Designing a minibinder for a TlpA family reductase

A tryptophan sits on a loop of the TlpA family protein disulfide reductase from Spirosoma profusum, just ahead of a cysteine, a valine and a proline. Our 94-residue helical minibinder is modelled against this patch and the loops around it. All structures and binding changes here are computed predictions, not laboratory measurements.

Target sequence: MTRINNFRNRPRIGKKLPTFKLLDATGKTISLTSFAGKYVLLDFWGTWCVPCIPSIPELRAIHKKYGNRLAIISIALERPTDREKWLKAISKYEMSWTQTAEFTSAKEGINRLYNVIEYPTLLLADPDGILLAKIKYGERLDNKIGQLLAK

Starting binder: DEEALRAMSRFSPDFFELAEDMSREELRRMLREALRGALRYARRHPEFIDQLIDTVNALLEYMDENGIDDPEARRMLEEARRRLRELREEARRQ

Co-folded model of the target and the binder:
Amino acid sequence: MTRINNFRNRPRIGKKLPTFKLLDATGKTISLTSFAGKYVLLDFWGTWCVPCIPSIPELRAIHKKYGNRLAIISIALERPTDREKWLKAISKYEMSWTQTAEFTSAKEGINRLYNVIEYPTLLLADPDGILLAKIKYGERLDNKIGQLLAK
Amino acid sequence: DEEALRAMSRFSPDFFELAEDMSREELRRMLREALRGALRYARRHPEFIDQLIDTVNALLEYMDENGIDDPEARRMLEEARRRLRELREEARRQ
């Protein structure tokens, strides 16, 4: 059931992203419409994700360079018991953009809704919530973002 | 290290949810590759060993909580945990 539903609702280039509502570190509700008028970069990661660590400096640079045109929403998959670990990681890595998390089982949640199959996964949406690109492991994030936003 | 990091891109607490289109044999092959990458990376980056052990524990916990009966996958995870703990001991003796 869940996998079949996720297949039908998978993010696709050129299509509007599925809706979601998540809480940030302060308990504020965050959705794609929280940043209407901006490009949105969704960053699927977790404190357990060693391959995600090299991407964090690039995310900081993108946030600094494009902050008036681009919102970054980091979405962590964490176990219910790992909230403190998540908060420490955000501070340690200076991730000063929007931070959200899902403290659920790995079986349900936004990661399954979005069919996230590897970590990190980075999805770029335009101001209308239309998926423009999935940025793969190994791609230079600044080059890809710069090209898409230069248009 | 890029190859090791790439091998670990699917080494995640939701690993068994990623496999909706894969056979048990393909899953085990992916898990083996990821664990080899994790061990290789841990040798050169001991500061990440605890993170890697946490991921192994989360996967073992997931298998228990969801009734996943795969003795070969469990053996691989338990052996990787043992080897990561040995690497951690080696790093602590520096």
């Amino acid at each position: 059931m869940t996998r079949i539903n996720n297949f039908r609702n998978r993010p696709r280039i050129g299509k509007k992203l599925p809706t979601f509502k998540l809480l940030d570190a302060t308990g504020k509700t965050i959705s794609l419409t929280s940043f209407a008028g901006k490009y949105v970069l969704l960053d699927f990661w977790g404190t357990w994700c060693v391959p995600c660590i090299p991407s964090i400096p690039e995310l900081r640079a993108i946030h600094k360079k494009y902050g008036n045109r681009l919102a970054i929403i980091s979405i962590a998959l964490e176990r219910p018991t790992d909230r403190e670990k998540w908060l420490k990681a955000i501070s340690k890595y200076e991730m000063s953009w929007t931070q959200t998390a899902e403290f659920t089982s790995a079986k349900e949640g936004i990661n399954r809704l979005y069919n996230v199959i590897e970590y990190p996964t980075l999805l770029l949406a335009d101001p209308d919530g239309i998926l423009l690109a999935k940025i793969k492991y190994g791609e230079r994030l600044d080059n890809k973002i710069g090209q898409l936003l230069a248009k | 290290d890029e190859e090791a990091l790439r091998a670990m891109s699917r080494f995640s607490p939701d690993f068994f949810e990623l496999a909706e289109d894969m056979s048990r044999e393909e899953l085990r092959r992916m898990l083996r590759e990821a664990l080899r990458g994790a061990l290789r990376y841990a040798r050169r980056h001991p500061e990440f060993i605890d993170q890697l052990i946490d991921t192994v524990n989360a996967l073992l916990e997931y298998m228990d909580e969801n009734g996943i009966d795969d003795p070969e996958a469990r053996r691989m995870l338990e052996e990787a945990r043992r080897r990561l703990r040995e690497l951690r001991e080696e790093a602590r003796r520096q």

Each variant is made from, and compared with, the best design so far, called the parent. Mutations are always in the binder.

Problem: Do D14S and Y62L weaken predicted binding?

Solution: Yes, they do. On the loop after binder helix 1, Asp14 touches target Leu77 and Ala106, hydrogen-bonds to Tyr119 and forms a salt bridge with Arg112. The smaller serine only grazes Leu77. In binder helix 4, Leu62 loses the tyrosine's contact with target Ala106. Either loss could be responsible, and the parent stays.

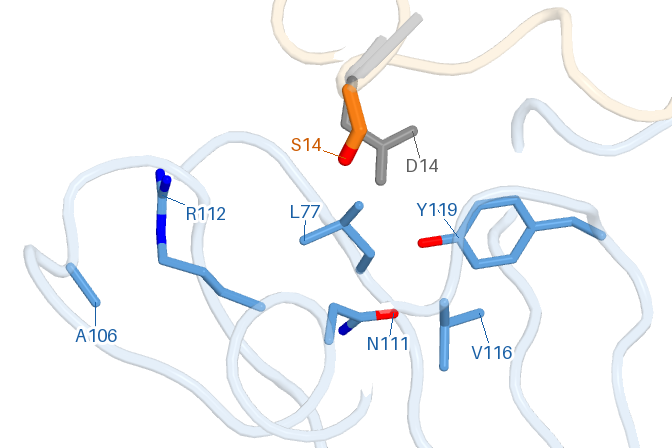
D14S near target Leu77, Arg112 and Tyr119, with the old side chain gray, the new one orange and target residues blue. Dashes in these pictures mark polar contacts in a single prediction; the text goes by what most predictions agree on, which may be fewer bonds.

Problem: I'm worried Q51M and A58E might wreck binding. Should I be?

Solution: No, they are predicted to enhance it. In binder helix 4, Met51 trades a hydrogen bond to the target's Thr47 backbone for contact with Trp48, while still touching Val50. Binder Glu58 takes over from Glu61 in a salt bridge with target Arg79, despite the like-charged Asp82 nearby. Flexible, nonpolar methionine suits an aromatic neighbor, but either mutation could supply the gain. Both join the parent.

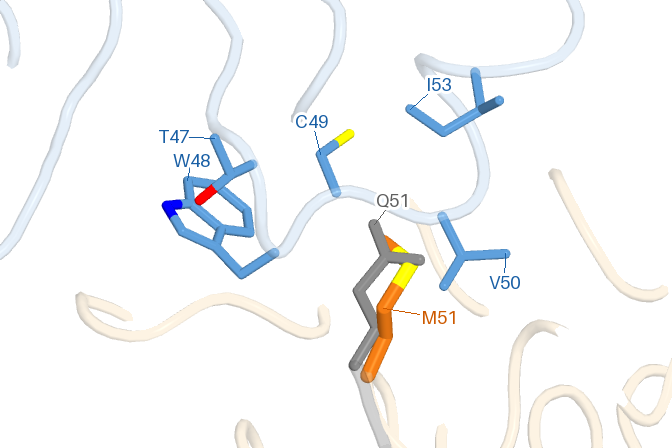
Q51M beside target Thr47, Trp48 and Val50.

Problem: Is L18Y expected to increase affinity?

Solution: No; a decrease is expected. In binder helix 2, tyrosine keeps leucine's contact with target Ile117 and adds a hydrogen bond to the Val116 backbone. Elsewhere, however, interactions with target Arg3, Lys107 and Arg112 are lost, suggesting that the larger ring nudges the binder out of position.

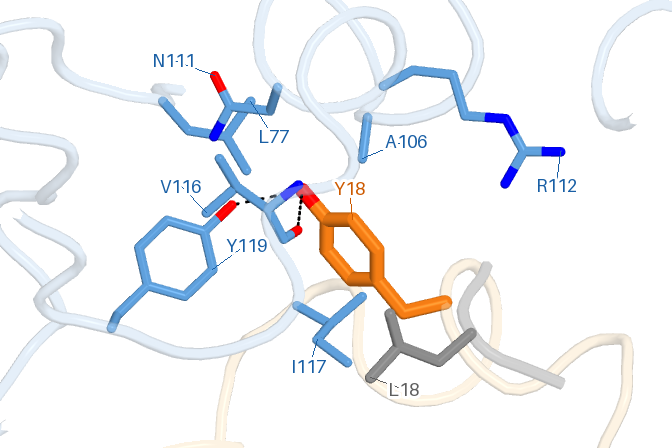
L18Y beside target Val116 and Ile117.

Problem: Does M51R weaken binding?

Solution: No, predicted binding looks unaffected. Arginine's long side chain still lies against target Trp48 and Val50, reaches Ile53, and hydrogen-bonds to Tyr93 and the Thr47 backbone. Repulsion from target Lys92 may cancel those additions. The parent keeps methionine.

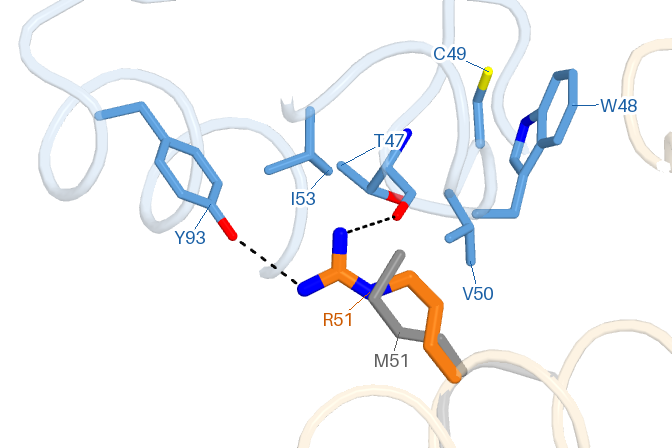
M51R among target Thr47, Trp48, Val50, Ile53 and Tyr93.

Problem: Should I worry that L5T and R6V might wreck binding?

Solution: Yes, binding is predicted to worsen sharply. In binder helix 1, Leu5 spans target Val50, Pro51 and Tyr137, whereas threonine reaches only Tyr137. Binder Val6 also gives up most of arginine's contact with that ring. Both replacements are short, beta-branched and less suited to a helix, so lost packing and a less stable helix are both plausible causes.

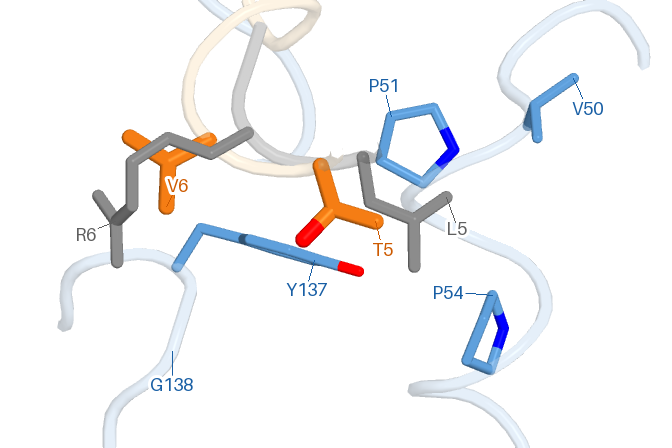
L5T and R6V near target Val50, Pro51 and Tyr137.

Problem: Is S9Q expected to increase affinity?

Solution: Yes, an increase is expected. At the end of binder helix 1, glutamine preserves the backbone-to-backbone hydrogen bond with target Tyr119 and adds packing against Pro51, Tyr119 and Tyr137. Binder Glu61 also regains its salt bridge with target Arg79. A side chain larger than serine probably fills this space better. S9Q joins the parent.

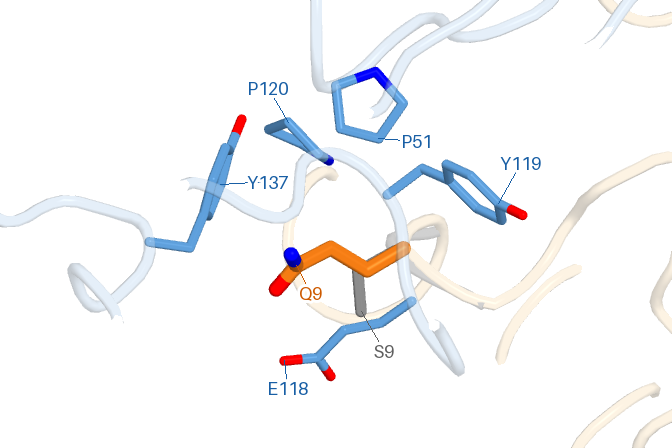
S9Q among target Pro51, Tyr119 and Tyr137.

Problem: Do P13K and E17K weaken predicted binding?

Solution: Yes, severely. On the binder loop, Lys13 still touches target Trp48 and reaches Glu78, but brings a positive charge close to Arg79. In helix 2, binder Lys17 exchanges contacts with target Ala106 and Lys107 for a backbone hydrogen bond to Arg112. Binder Asp14 also lets go of target Arg112 and Tyr119. Charge repulsion or the loss of proline's rigidity could be to blame.

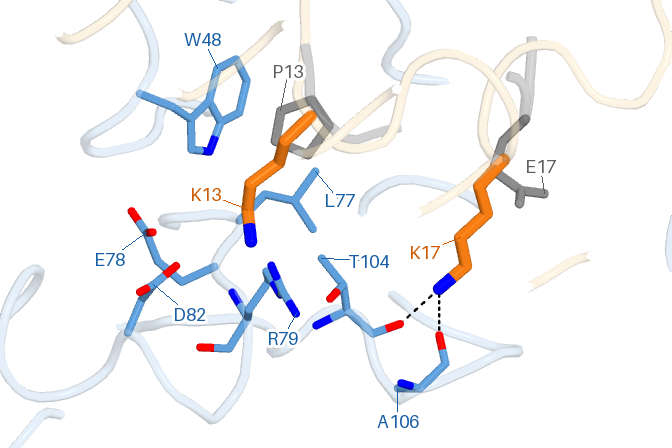
P13K and E17K with target Trp48, Glu78, Arg79 and Ala106.

Problem: I'm worried D14V might wreck binding. Should I be?

Solution: No, it seems to leave predicted binding alone. Valine cannot make aspartate's bonds to target Arg112 and Tyr119, but it still rests against Leu77 and Ala106, which serine failed to do. That nonpolar contact may matter more than the charge. The parent keeps aspartate.

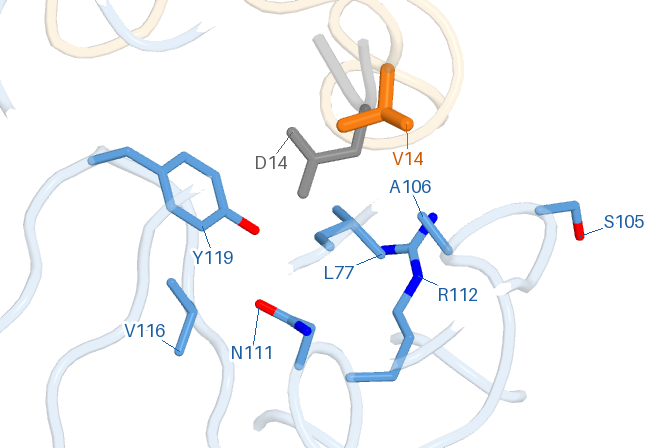
D14V near target Leu77, Ala106, Arg112 and Tyr119.

Problem: Are D14L and L52V expected to increase affinity?

Solution: No; little change is expected. Binder Leu14 loses the same polar bonds and again covers target Leu77 and Ala106. In helix 4, the binder's shorter Val52 scarcely reaches target Val50, a loss that appears tolerable in this pairing. Neither mutation is kept.

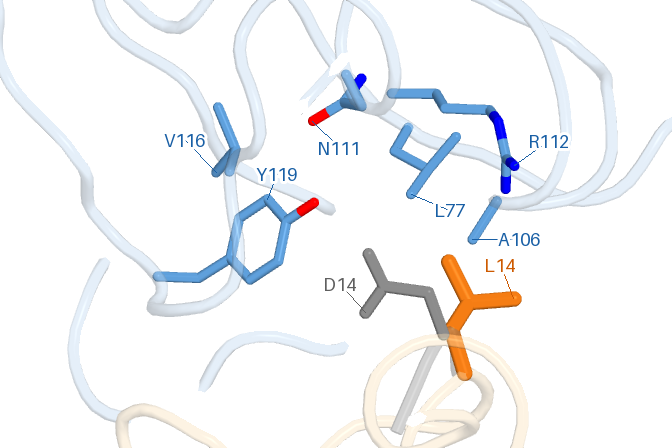
D14L beside target Leu77 and Ala106.

Problem: Do P13L and F48L weaken predicted binding?

Solution: Yes, by a wide margin. Binder Leu13 touches target Leu77 and Glu78 as well as Trp48, but the binder's neighboring Asp14 loses target Leu77 and Tyr119. In helix 4, binder Phe48 covers target Val50 and Ile53, while leucine merely brushes Val50. A rearranged loop, an uncovered hydrophobic patch or both could explain the drop.

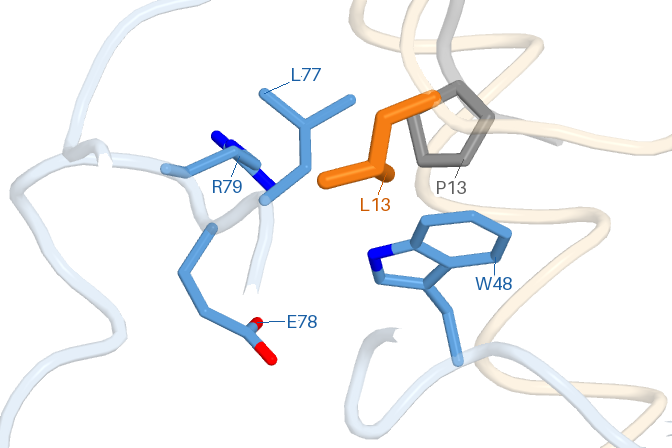
P13L near target Trp48, Leu77 and Glu78.

Problem: Should I worry that D21F and E58Q might spoil binding?

Solution: No, modelled binding stays about the same. In helix 2, binder Phe21 meets target Phe7, where aspartate only skimmed Arg3. Binder Gln58 stays against target Arg79, losing both the salt bridge and the unfavorable charge pairing with Asp82. These effects may balance, and the parent stays.

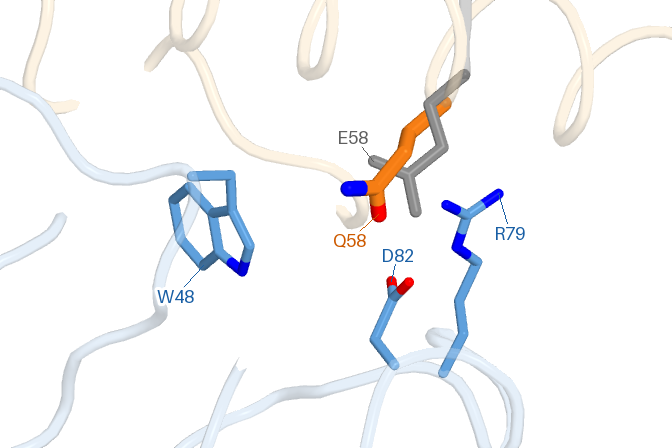
E58Q with target Trp48, Arg79 and Asp82.

Problem: Is R40E expected to increase affinity?

Solution: No; no real change is expected. Neither side chain makes lasting contact with the target from this position in binder helix 3, which probably explains why reversing the charge matters so little. The mutation is not kept.

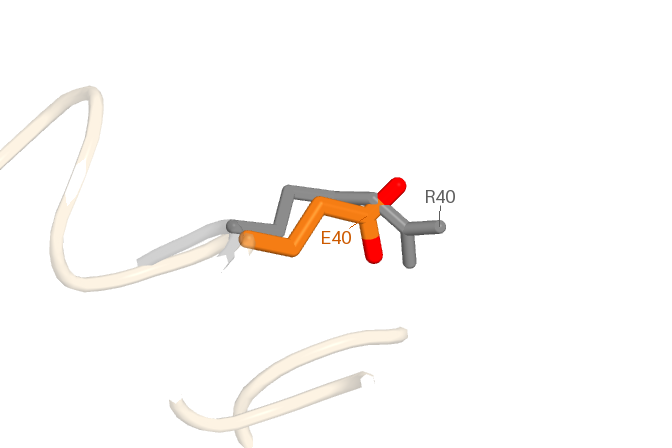
R40E, with no target residue close enough to draw.

Problem: Do S12A and L18N weaken predicted binding?

Solution: Yes, greatly. On the binder loop, Ala12 retains serine's contacts with target Trp48 and Tyr119. Binder Asn18, however, loses target Ile117 and only grazes Val116, while binder Arg6 and Gln9 come away from target Tyr137. Putting a polar group opposite isoleucine is the likelier cause, though the pair does not isolate it.

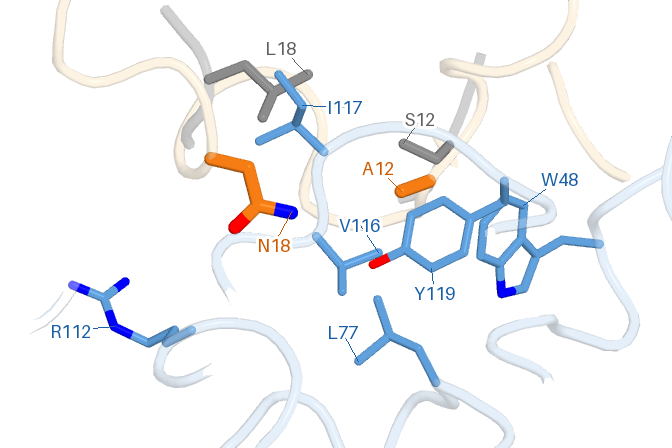
S12A and L18N with target Trp48, Val116, Ile117 and Tyr119.

Problem: I'm worried R10L and P13Y might wreck binding. Should I be?

Solution: Yes, binding is predicted to be much worse. On the loop, binder Leu10 adds contact with target Ile117, and binder Tyr13 spreads over target Trp48, Leu77, Glu78 and Arg79, hydrogen-bonding to the Glu78 backbone. Yet binder Met8 loses target Val50, and binder Asp14 loses target Tyr119. The contacts alone hardly explain so large a drop; the loop's shape may depend on proline.

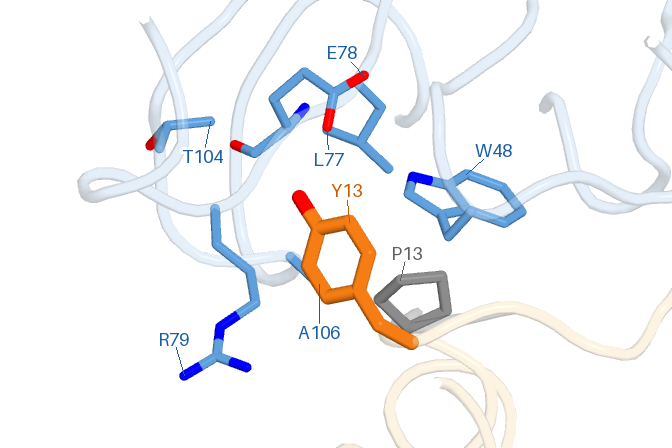
P13Y against target Trp48, Leu77, Glu78 and Arg79.

Problem: Is E17A expected to increase affinity?

Solution: No; it is expected to stay about level. Alanine gives up most of glutamate's contact with target Ala106 and Lys107, suggesting that this helix 2 side chain contributes little. The parent is unchanged.

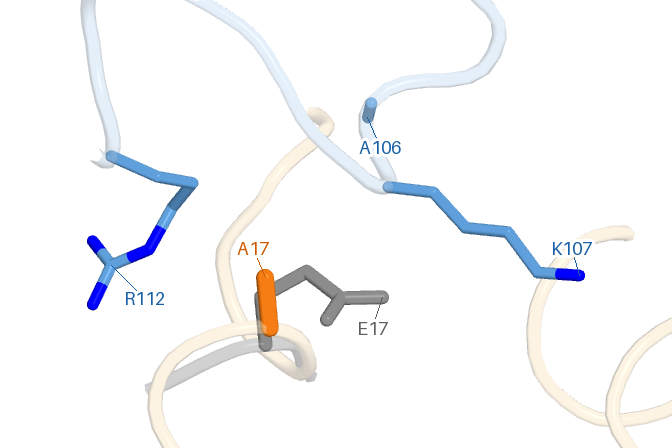
E17A near target Ala106, Lys107 and Arg112.

Problem: Does M8I weaken binding?

Solution: No, computed binding looks unaffected. In binder helix 1, isoleucine keeps methionine's contact with target Pro51 but loses Val50. Binder Leu5, Tyr41, Phe48, Met51 and Leu52 still surround that valine, perhaps making the contact dispensable. The parent keeps methionine.

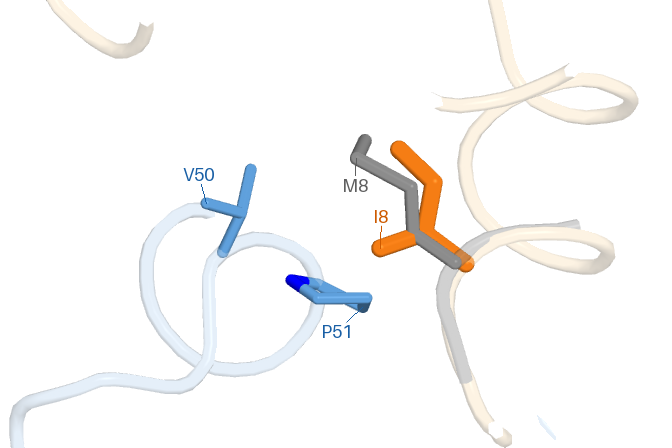
M8I beside target Val50 and Pro51.

Problem: Should I worry that Q9N and D14M might wreck binding?

Solution: No, they seem to leave predicted binding alone. Binder Asn9 holds the backbone hydrogen bond to target Tyr119 but leans on Glu118 in place of Pro51, Tyr119 and Tyr137. Binder Met14 drops aspartate's polar bonds and touches target Trp48 along with Leu77 and Ala106. Asparagine may be sufficient, or methionine may compensate for it. Neither is kept.

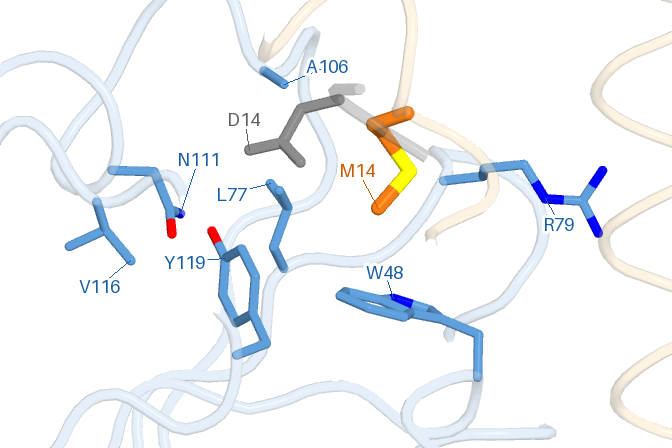
D14M among target Trp48, Leu77 and Ala106.

The best design carries S9Q, Q51M and A58E. It is predicted to bind better than the starting binder, and its interface is modelled with confidence.

Final binder: DEEALRAMQRFSPDFFELAEDMSREELRRMLREALRGALRYARRHPEFIDMLIDTVNELLEYMDENGIDDPEARRMLEEARRRLRELREEARRQ

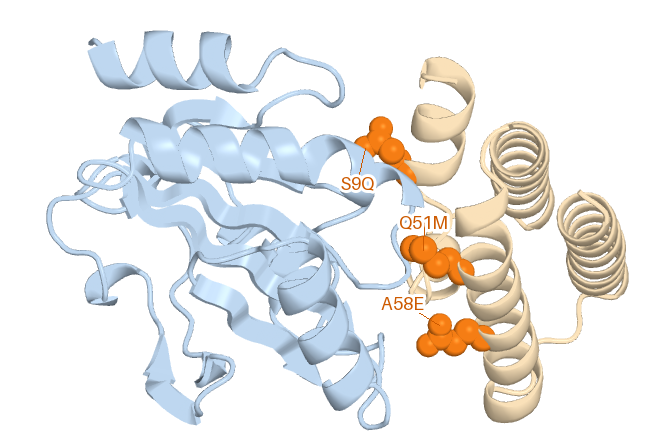
The final complex, with the target pale blue, the binder pale orange and the S9Q, Q51M and A58E side chains as orange spheres.

So what does this target want? The predictions favor generous nonpolar cover around its Trp48, Val50, Pro51 and Tyr137. On the binder, that means keeping Leu5, Arg6 and Phe48, although each was changed only as part of a pair. Glutamine at binder position 9 is the one gain traced to a single mutation. Position 51 accepts methionine or arginine, both long enough to reach target Trp48, and binder position 58 appears to accept glutamate or glutamine against target Arg79.

The predictions also favor proline at binder position 13, leucine at 18, and a side chain at 14, charged or nonpolar, that reaches target Leu77 and Ala106. Binder positions 8, 17 and 40 tolerate the mutations tried. What looks best avoided is a bulkier or polar residue at 18, short branched residues at 5 and 6 together, and replacing Pro13: every paired variant without that proline is predicted to bind far worse, even though its replacement touches more of the target.